Designing an antibody against the glycine cleavage system H protein

A lone arginine sits on a strand of this binding site, on a surface it shares with acidic side chains, several asparagines and a few hydrophobic residues. The target is the glycine cleavage system H protein from Sedimenticola, and the binder is an antibody Fv. Every structure and every change in binding described here is a computational prediction, with no experimental observation behind it.

Target sequence: MQLPDDRRYSPEHVWALVENNELVVGITDHAQSALGSVVSLDLPAKGQNICTSDICGTIESMKTASDLIAPLNARVVDINDSVEMDPEMINEDPYGEGWLLRLTEFDMEEYHKLLDAGSYQELIE

Starting antibody: VH: EVQLVQSGAEVKKPGASVKVSCKASGFPFLFYSMHWVRQRPGQGLEWIGWIVTSSGFAMFDPKFQGKARITVDASISTAYLELSRLRSDDTAVYYCSRTYLDYWGQGTLVTVSS VL: AVVMTQTPLSLPVTLGQPASISCKSSQSLLSSNGNAWLNWFQQRPGQSPKRLIYLVSNRDSGVPDRFSGSGSGTDFTLKISRVEAEDLGVYYCWQGTYFPDTFGQGTKLEIK

Here is the predicted structure of the unmutated complex.
């Protein structure tokens, strides 16, 4: 399993990447592999605030459903329309085109408390 | 220290437009959103909208769609509120504020009278 | 949009006595962890609003501990344990959970 080291990770298997002063969020390769083929999503609306450790969405697969857990306090700027139309993109490219949310209004100090790739690797072993 | 300094009071005639500025200092501007809030004379606070300073993406309360426009000039850490087709009931104090409304500008009185 | 209803709209007080302001939302603001994007603001006469409380119950830096926030779901309360002269003004609740952000109508705290 390949973990990018340009981003941070939550214990709930959410990755977070700072890009152009916004936060891009998705689920890890570990999480998508455990879920299996993703068939549907329920994501928060644009302009909505989300709180650290709250359920902010749901990801359904052929096998099961999982809660999407917010990694930080933030406000939703965008959602990935492509994965809502083609959810298996999450399985195919979880760290790229399988992104879920773009967020703003997050605290960089709280971002730096998230796990780096090495610490997340230790968690999932 | 965080500061939000707004442009001075404006007097306008009905049908005109106005552009209020909000200059930010003391924080990394592109990591915060900017909000605009209206307070008409003797009334409460009304949220107008917000802008993502890094991208320029803005959203507005439906009441202000077509009335308000929010922009930024990141090079001078400044947000703007533009109001068009002013009417007398647009007379108010207009405040800028930062993420989660934690810090507020001093307010800008816009008076619309014939 | 979420309607925030404050009661009372006018609250006459005796200095040194407690005060309590209610804010009710038209729909639940409660997240799965019990958090809510609900803030309280104070506006003294002639001044800009100032944030007192964020996320229901957290006091901002420099806010006296006589101010406290509580509540969940649709019902939220700001309490002042012992009103001082500097506390006079208008208090607003605000929600940011659902777009668009909305304020309560305000509660004017004034001398009885």
């Amino acid at each position: 399993m390949q973990l990018p080291d340009d981003r941070r990770y939550s214990p709930e298997h959410v990755w977070a990447l700072v890009e152009n002063n916004e936060l891009v969020v998705g689920i890890t390769d570990h999480a998508q592999s455990a879920l299996g083929s993703v068939v549907s999503l329920d994501l928060p609306a644009k302009g909505q605030n989300i709180c650290t450790s709250d359920i902010c969405g749901t990801i359904e697969s052929m096998k099961t459903a999982s809660d999407l857990i917010a990694p930080l306090n933030a406000r939703v700027v965008d959602i990935n329309d492509s994965v809502e139309m083609d959810p298996e993109m999450i399985n195919e490219d979880p760290y790229g085109e399988g992104w879920l949310l773009r967020l703003t209004e997050f605290d960089m100090e709280e971002y730096h408390k998230l796990l780096d790739a090495g610490s997340y690797q230790e968690l999932i072993e | 220290e965080v500061q939000l300094v707004q442009s001075g009071a404006e007097v306008k005639k009905p049908g005109a437009s106005v552009k209020v500025s909000c200059k930010a200092s003391g924080f990394p501007f592109l990591f915060y959103s900017m909000h605009w809030v209206r307070q008409r004379p003797g009334q409460g606070l009304e949220w107008i909208g917000w802008i993502v300073t890094s991208s320029g993406f803005a959203m507005f309360d439906p009441k202000f769609q077509g009335k308000a426009r929010i922009t930024v000039d990141a090079s001078i850490s400044t947000a703007y509120l533009e109001l068009s087709r002013l009417r007398s009931d647009d007379t108010a104090v207009y405040y800028c504020s930062r993420t989660y409304l934690d810090y507020w500008g001093q307010g800008t009185l816009v008076t619309v009278s014939s | 949009a979420v309607v925030m209803t404050q009661t009372p709209l006018s609250l006459p007080v005796t200095l040194g006595q407690p005060a309590s302001i209610s804010c009710k939302s038209s729909q639940s603001l409660l997240s799965s962890n019990g958090n809510a994007w609900l803030n309280w603001f104070q506006q003294r006469p002639g001044q800009s609003p100032k944030r007192l409380i964020y996320l229901v119950s957290n006091r901002d830096s420099g806010v006296p501990d006589r101010f406290s926030g509580s509540g969940s779901g649709t019902d939220f309360t700001l309490k002042i344990s012992r009103v001082e002269a500097e506390d006079l003004g208008v208090y607003y609740c605000w929600q940011g959970t659902y777009f668009p952000d909305t304020f309560g109508q305000g509660t004017k705290l004034e001398i009885k």

Antibody residues carry the prefix VH or VL, and residues without a prefix belong to the target. Numbering runs sequentially along each chain. In the starting model, VH faces N21, E22 and the stretch from T104 to M108, while VL lies along N49 to I55. The arginine, R75, meets both chains. Each variant is compared with the baseline, the best design so far, which at first is the starting antibody.

1. What happens with VL S31->Y and VL N33->R, both in CDR-L1? Result: the pair is predicted to leave the stability of the complex about the same, and the baseline stays. VL S31 hydrogen bonds to D54. The tyrosine gives up that bond but reaches further, packing along N49, I50, C51 and D54 and bonding to the N49 backbone. The arginine loses the asparagine's side-chain bonds to D54 and the S53 backbone, and forms no salt bridge despite its acidic neighbor. The added packing may simply offset the lost polar contacts.

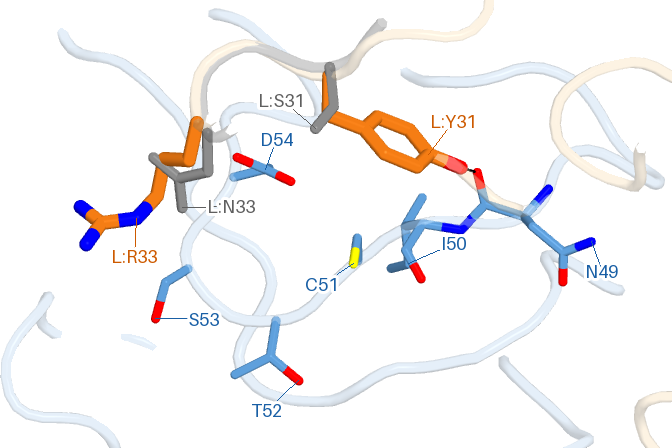
VL S31->Y and VL N33->R beside target residues N49 to D54, with old side chains in gray, new ones in orange and the target's residues in blue. Dashes in these pictures mark polar contacts in a single prediction; a bond that most other predictions lack is treated as absent in the text.

2. How does VL D101->W in CDR-L3 fare? Result: it is predicted to destabilize the complex severely and is dropped. The aspartate forms a salt bridge with R75, which a neutral tryptophan cannot reproduce. The variant has no reliable modelled pose, so its contacts are unknown. Lost charge, added bulk or both could be responsible.

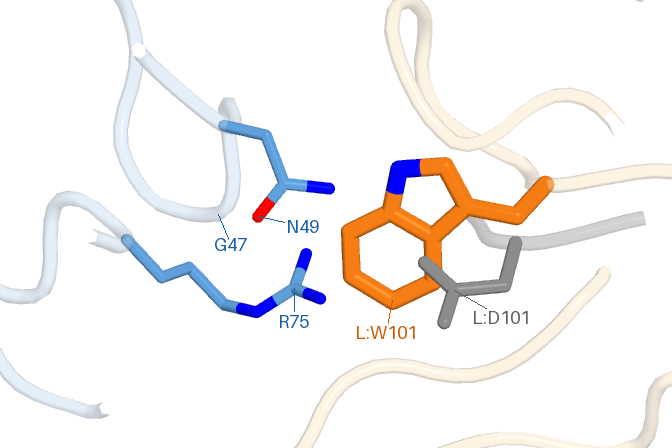
VL D101->W with target residues G47, N49 and R75.

3. What does VL N35->A do in CDR-L1? Result: predicted stability is essentially unchanged, so the asparagine stays. It rests against C51, which the shorter alanine only grazes. Nearby, VL N33 loses some of its hold on D54, while VL S32 picks up hydrogen bonds to D54 and VL W37 gains one to the I50 backbone. The loop seems able to compensate by redistributing its contacts.

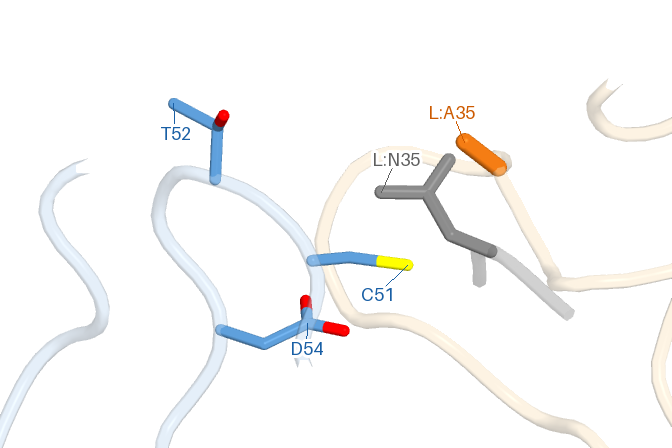
VL N35->A with target residues C51, T52 and D54.

4. What about VL W37->L in CDR-L1 together with VL T97->H in CDR-L3? Result: a large destabilization is predicted, and neither mutation is kept. In the baseline, the tryptophan spreads across N49, I50, C51 and N73, and VL T97 makes a backbone-to-backbone hydrogen bond with N49. The variant cannot be placed with confidence. Leucine probably covers less of that patch than the broad indole ring, although the histidine may share the blame.

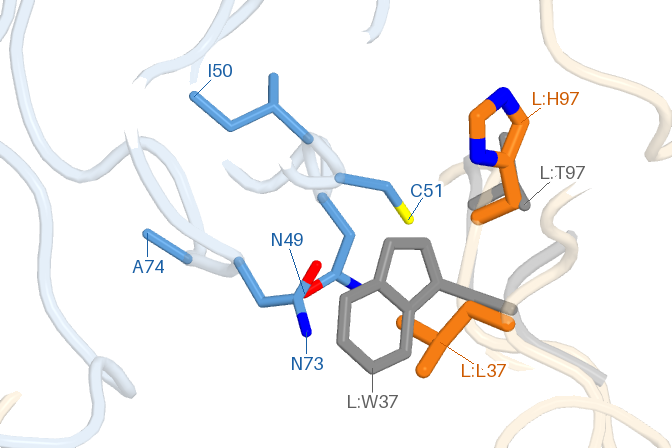
VL W37->L and VL T97->H with target residues N49, I50, C51, N73 and A74.

5. What follows from VL L55->N in CDR-L2? Result: this mutation is predicted to destabilize the complex, and the leucine remains. It only brushes C51 and N73, and the variant yields no trustworthy pose, so the contacts do not explain the loss. One possibility is that a hydrophobic side chain here supports neighboring antibody residues in a way a polar amide cannot.

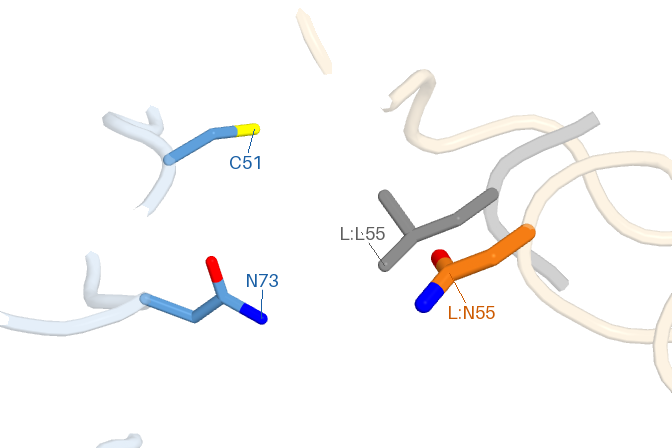
VL L55->N with target residues C51 and N73.

6. How do VH M59->Q in CDR-H2 and VL G96->Y in CDR-L3 behave together? Result: the complex is predicted to be destabilized, leaving the baseline in place. The methionine lies against K46 and G47, and the glycine's backbone hydrogen bonds to N49. Glutamine makes the first position more polar, while tyrosine puts a ring where there was no side chain. Either could disturb the fit, and the variant's pose is too uncertain to say more.

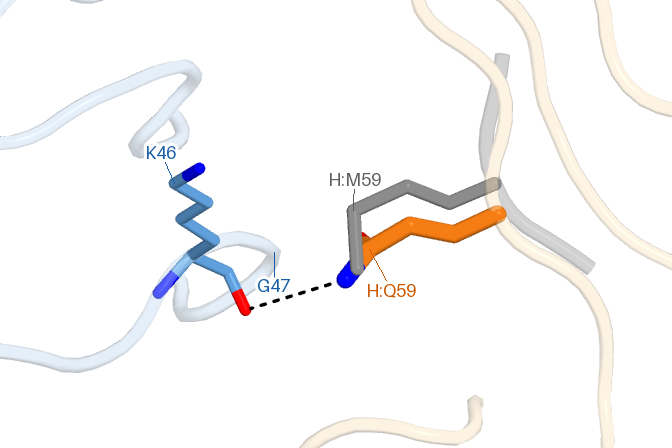
VH M59->Q with target residues K46 and G47.

7. What is the effect of VH V52->H in CDR-H2? Result: the model predicts a sharp destabilization, and the mutation is discarded. The valine sits against V77 and T104, both on target strands. No dependable pose emerges for histidine, but its larger, more polar ring plausibly fits poorly in a spot that a compact hydrocarbon side chain fills.

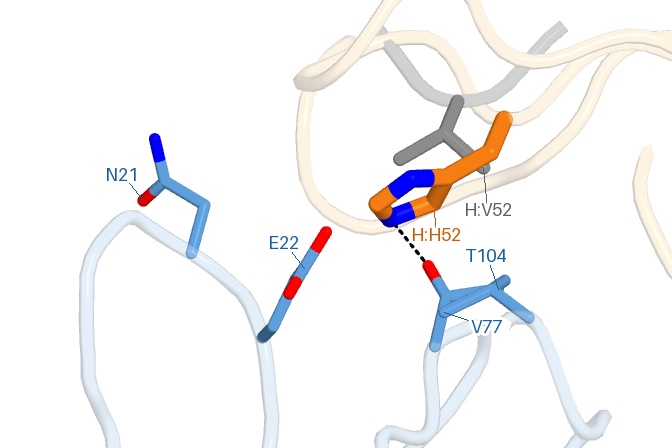
VH V52->H with target residues N21, E22, V77 and T104.

8. What comes of pairing VL L55->I with VL D101->L? Result: together they are predicted to destabilize the complex strongly, and both are set aside. The isoleucine is a conservative change at the edge of the interface, near C51 and N73. The new leucine is close to aspartate in size but has no charge to offer R75. The lost salt bridge is the likelier cause, though the pose is uncertain and the two effects cannot be separated.

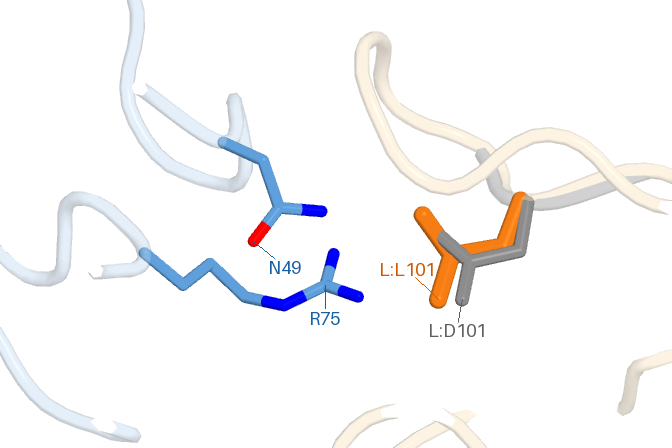
VL D101->L, laid onto the earlier design's pose, with target residues N49 and R75.

9. And VL D101->A on its own? Result: a large destabilization is again predicted, so the aspartate stays. This variant also lacks a convincing pose, but alanine is too small for crowding to be a likely explanation. Large, medium and small neutral replacements have now all fared badly, which points to the salt bridge with R75 as the feature that matters.

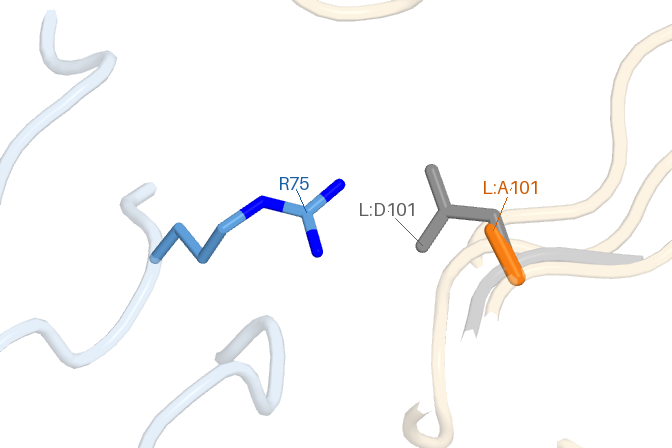
VL D101->A, laid onto the earlier design's pose, with target residue R75.

10. What happens when VH L30->V in CDR-H1 accompanies VL W37->R? Result: the combination is predicted to destabilize the complex heavily and is not carried forward. Valine shortens a side chain that leans on N21. Arginine replaces the aromatic surface over N49, I50, C51 and N73 with a flexible, charged one. The new contacts cannot be modelled reliably. Both variants lacking VL W37 do very poorly, which suggests the ring is important, although each carries a second mutation.

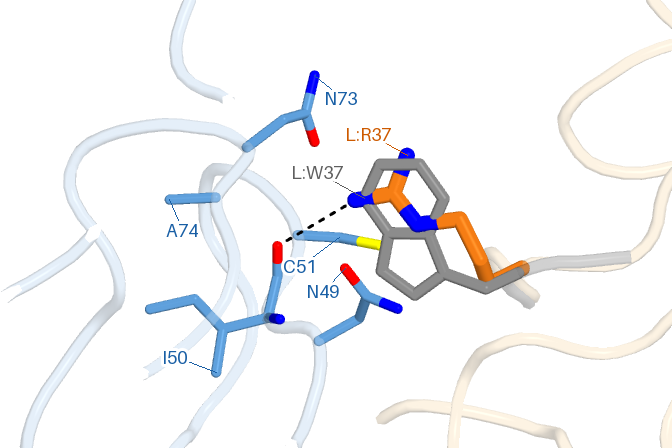
VL W37->R with target residues N49, I50, C51, N73 and A74.

11. How about VH T99->S in CDR-H3 with VL T97->N? Result: this pair is predicted to stabilize the complex and becomes the baseline. The serine packs against E105 just as the threonine did. At VL 97, the backbone bond to N49 disappears, and the asparagine makes only glancing contact with Q48 and N49. Elsewhere, VL S32 gains a hydrogen bond to D54. A small adjustment of the loops may be involved, but the contacts give no clear explanation and neither mutation can be credited alone.

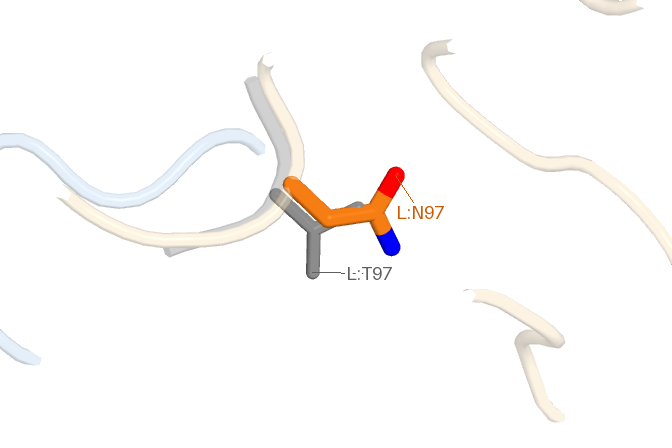
VL T97->N, with no target residue close enough to be drawn.

12. What does VH Y100->K in CDR-H3 bring? Result: the prediction is a stabilized complex, and the lysine joins the baseline. At this stage the tyrosine packs on E105 and hydrogen bonds to both N49 and the E105 backbone. Lysine keeps only the bond to that backbone, so the gain does not come from additional contacts. A positive charge may suit the surroundings of the acidic E105, though no salt bridge appears.

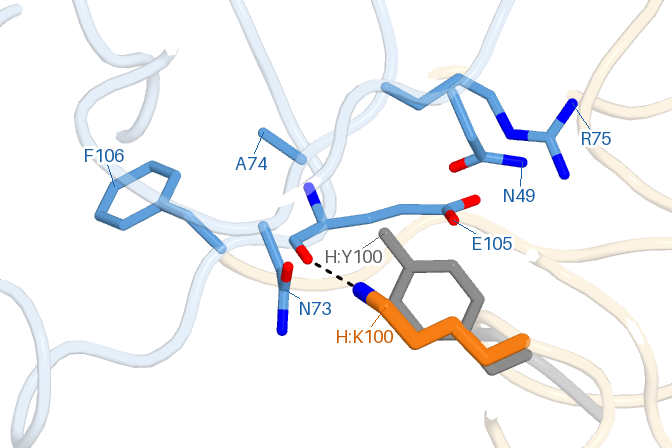
VH Y100->K with target residues N49, N73, R75, E105 and F106.

13. What is the outcome of VH F31->Y in CDR-H1 plus VL S31->M? Result: the two are predicted to stabilize the complex, and both are carried forward. The tyrosine preserves the phenylalanine's packing on N21, F106 and M108, extends it to V18 and adds a hydrogen bond to N21. The methionine trades the serine's bond to D54 for packing across C51 and D54. In CDR-H2, VH V52 and VH F57 also settle against T104 and K46, respectively. Either mutation, or both, could supply the gain.

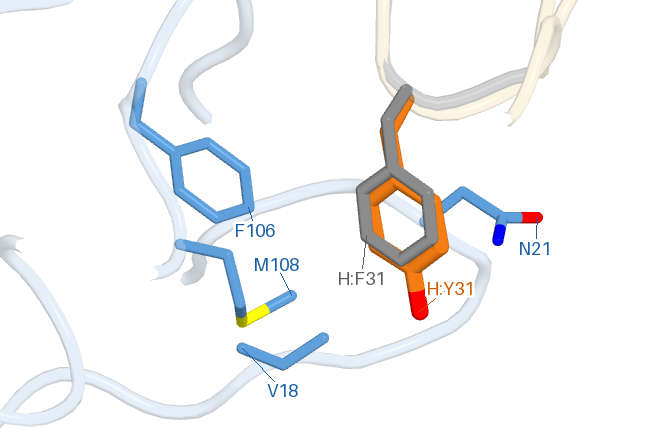
VH F31->Y with target residues V18, N21, F106 and M108.

14. Where does VL S32->A in CDR-L1 lead? Result: it is predicted to destabilize the complex greatly, so the serine is retained. The serine's hydroxyl hydrogen bonds to D54 and to the I55 backbone. Alanine loses those bonds, keeping only its own backbone bond to D54 and the packing on I55. VL N33 gains a backbone bond to D54, while VH F57 slips away from K46. The small hydroxyl appears to fasten CDR-L1 to this target loop.

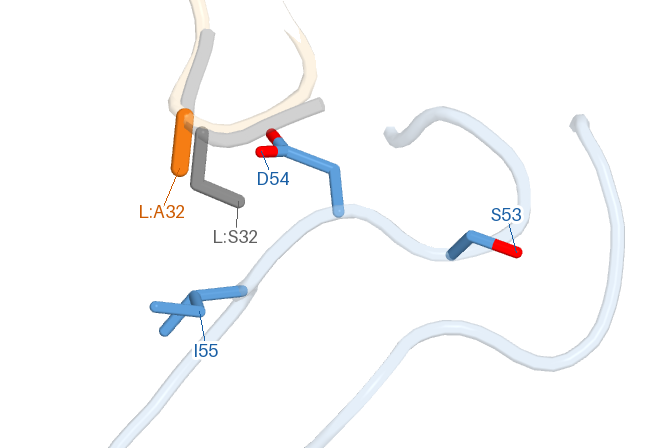
VL S32->A with target residues S53, D54 and I55.

15. What does VH V52->P do in CDR-H2? Result: proline is predicted to stabilize the complex and enters the baseline. It keeps the valine's contact with V77 but loses T104, and VH F57 no longer packs on K46, so contacts alone do not account for the improvement. Proline restricts the backbone and may hold the loop in a favorable shape. Unlike histidine, it is also compact and nonpolar.

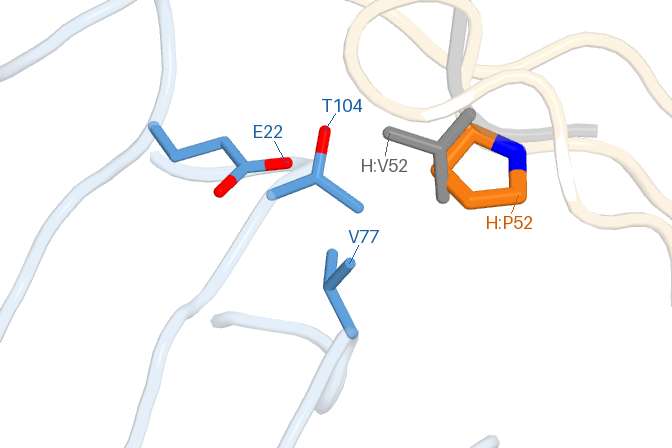
VH V52->P with target residues E22, V77 and T104.

The best design is this last baseline. It carries VH F31->Y, V52->P, T99->S and Y100->K, along with VL S31->M and T97->N. It is predicted to form a far more stable complex than the starting antibody, and its interface is modelled with confidence.

Final antibody: VH: EVQLVQSGAEVKKPGASVKVSCKASGFPFLYYSMHWVRQRPGQGLEWIGWIPTSSGFAMFDPKFQGKARITVDASISTAYLELSRLRSDDTAVYYCSRSKLDYWGQGTLVTVSS VL: AVVMTQTPLSLPVTLGQPASISCKSSQSLLMSNGNAWLNWFQQRPGQSPKRLIYLVSNRDSGVPDRFSGSGSGTDFTLKISRVEAEDLGVYYCWQGNYFPDTFGQGTKLEIK

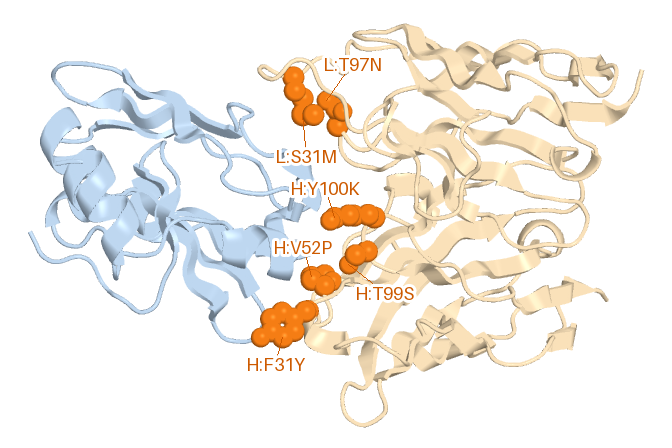
The whole final complex, with the target in pale blue, the antibody in pale orange and side chains that differ from the start as orange spheres.

So what does this target want from a binder? The predictions most clearly favor an aspartate at VL 101 to pair with R75 and a serine at VL 32 to hydrogen bond with D54 and I55. They also favor a broad aromatic ring at VL 37 over N49, I50, C51 and N73, though that evidence comes from paired mutations.

On VH, the predictions favor a compact, nonpolar residue at 52 against V77, with proline the best of those tried. Lysine is preferred to tyrosine at VH 100 beside E105, which also takes hydrogen bonds from VH S33 and VH H35. Tyrosine at VH 31, against V18, N21, F106 and M108, is favored in combination with methionine at VL 31, as is serine at VH 99 with asparagine at VL 97.

VL 31, 33 and 35 appear more tolerant of change. The models argue against neutralizing VL D101, removing the hydroxyl of VL S32, replacing VL W37, putting a bulky polar ring at VH 52, swapping VL L55 for asparagine, or combining VH M59->Q with VL G96->Y.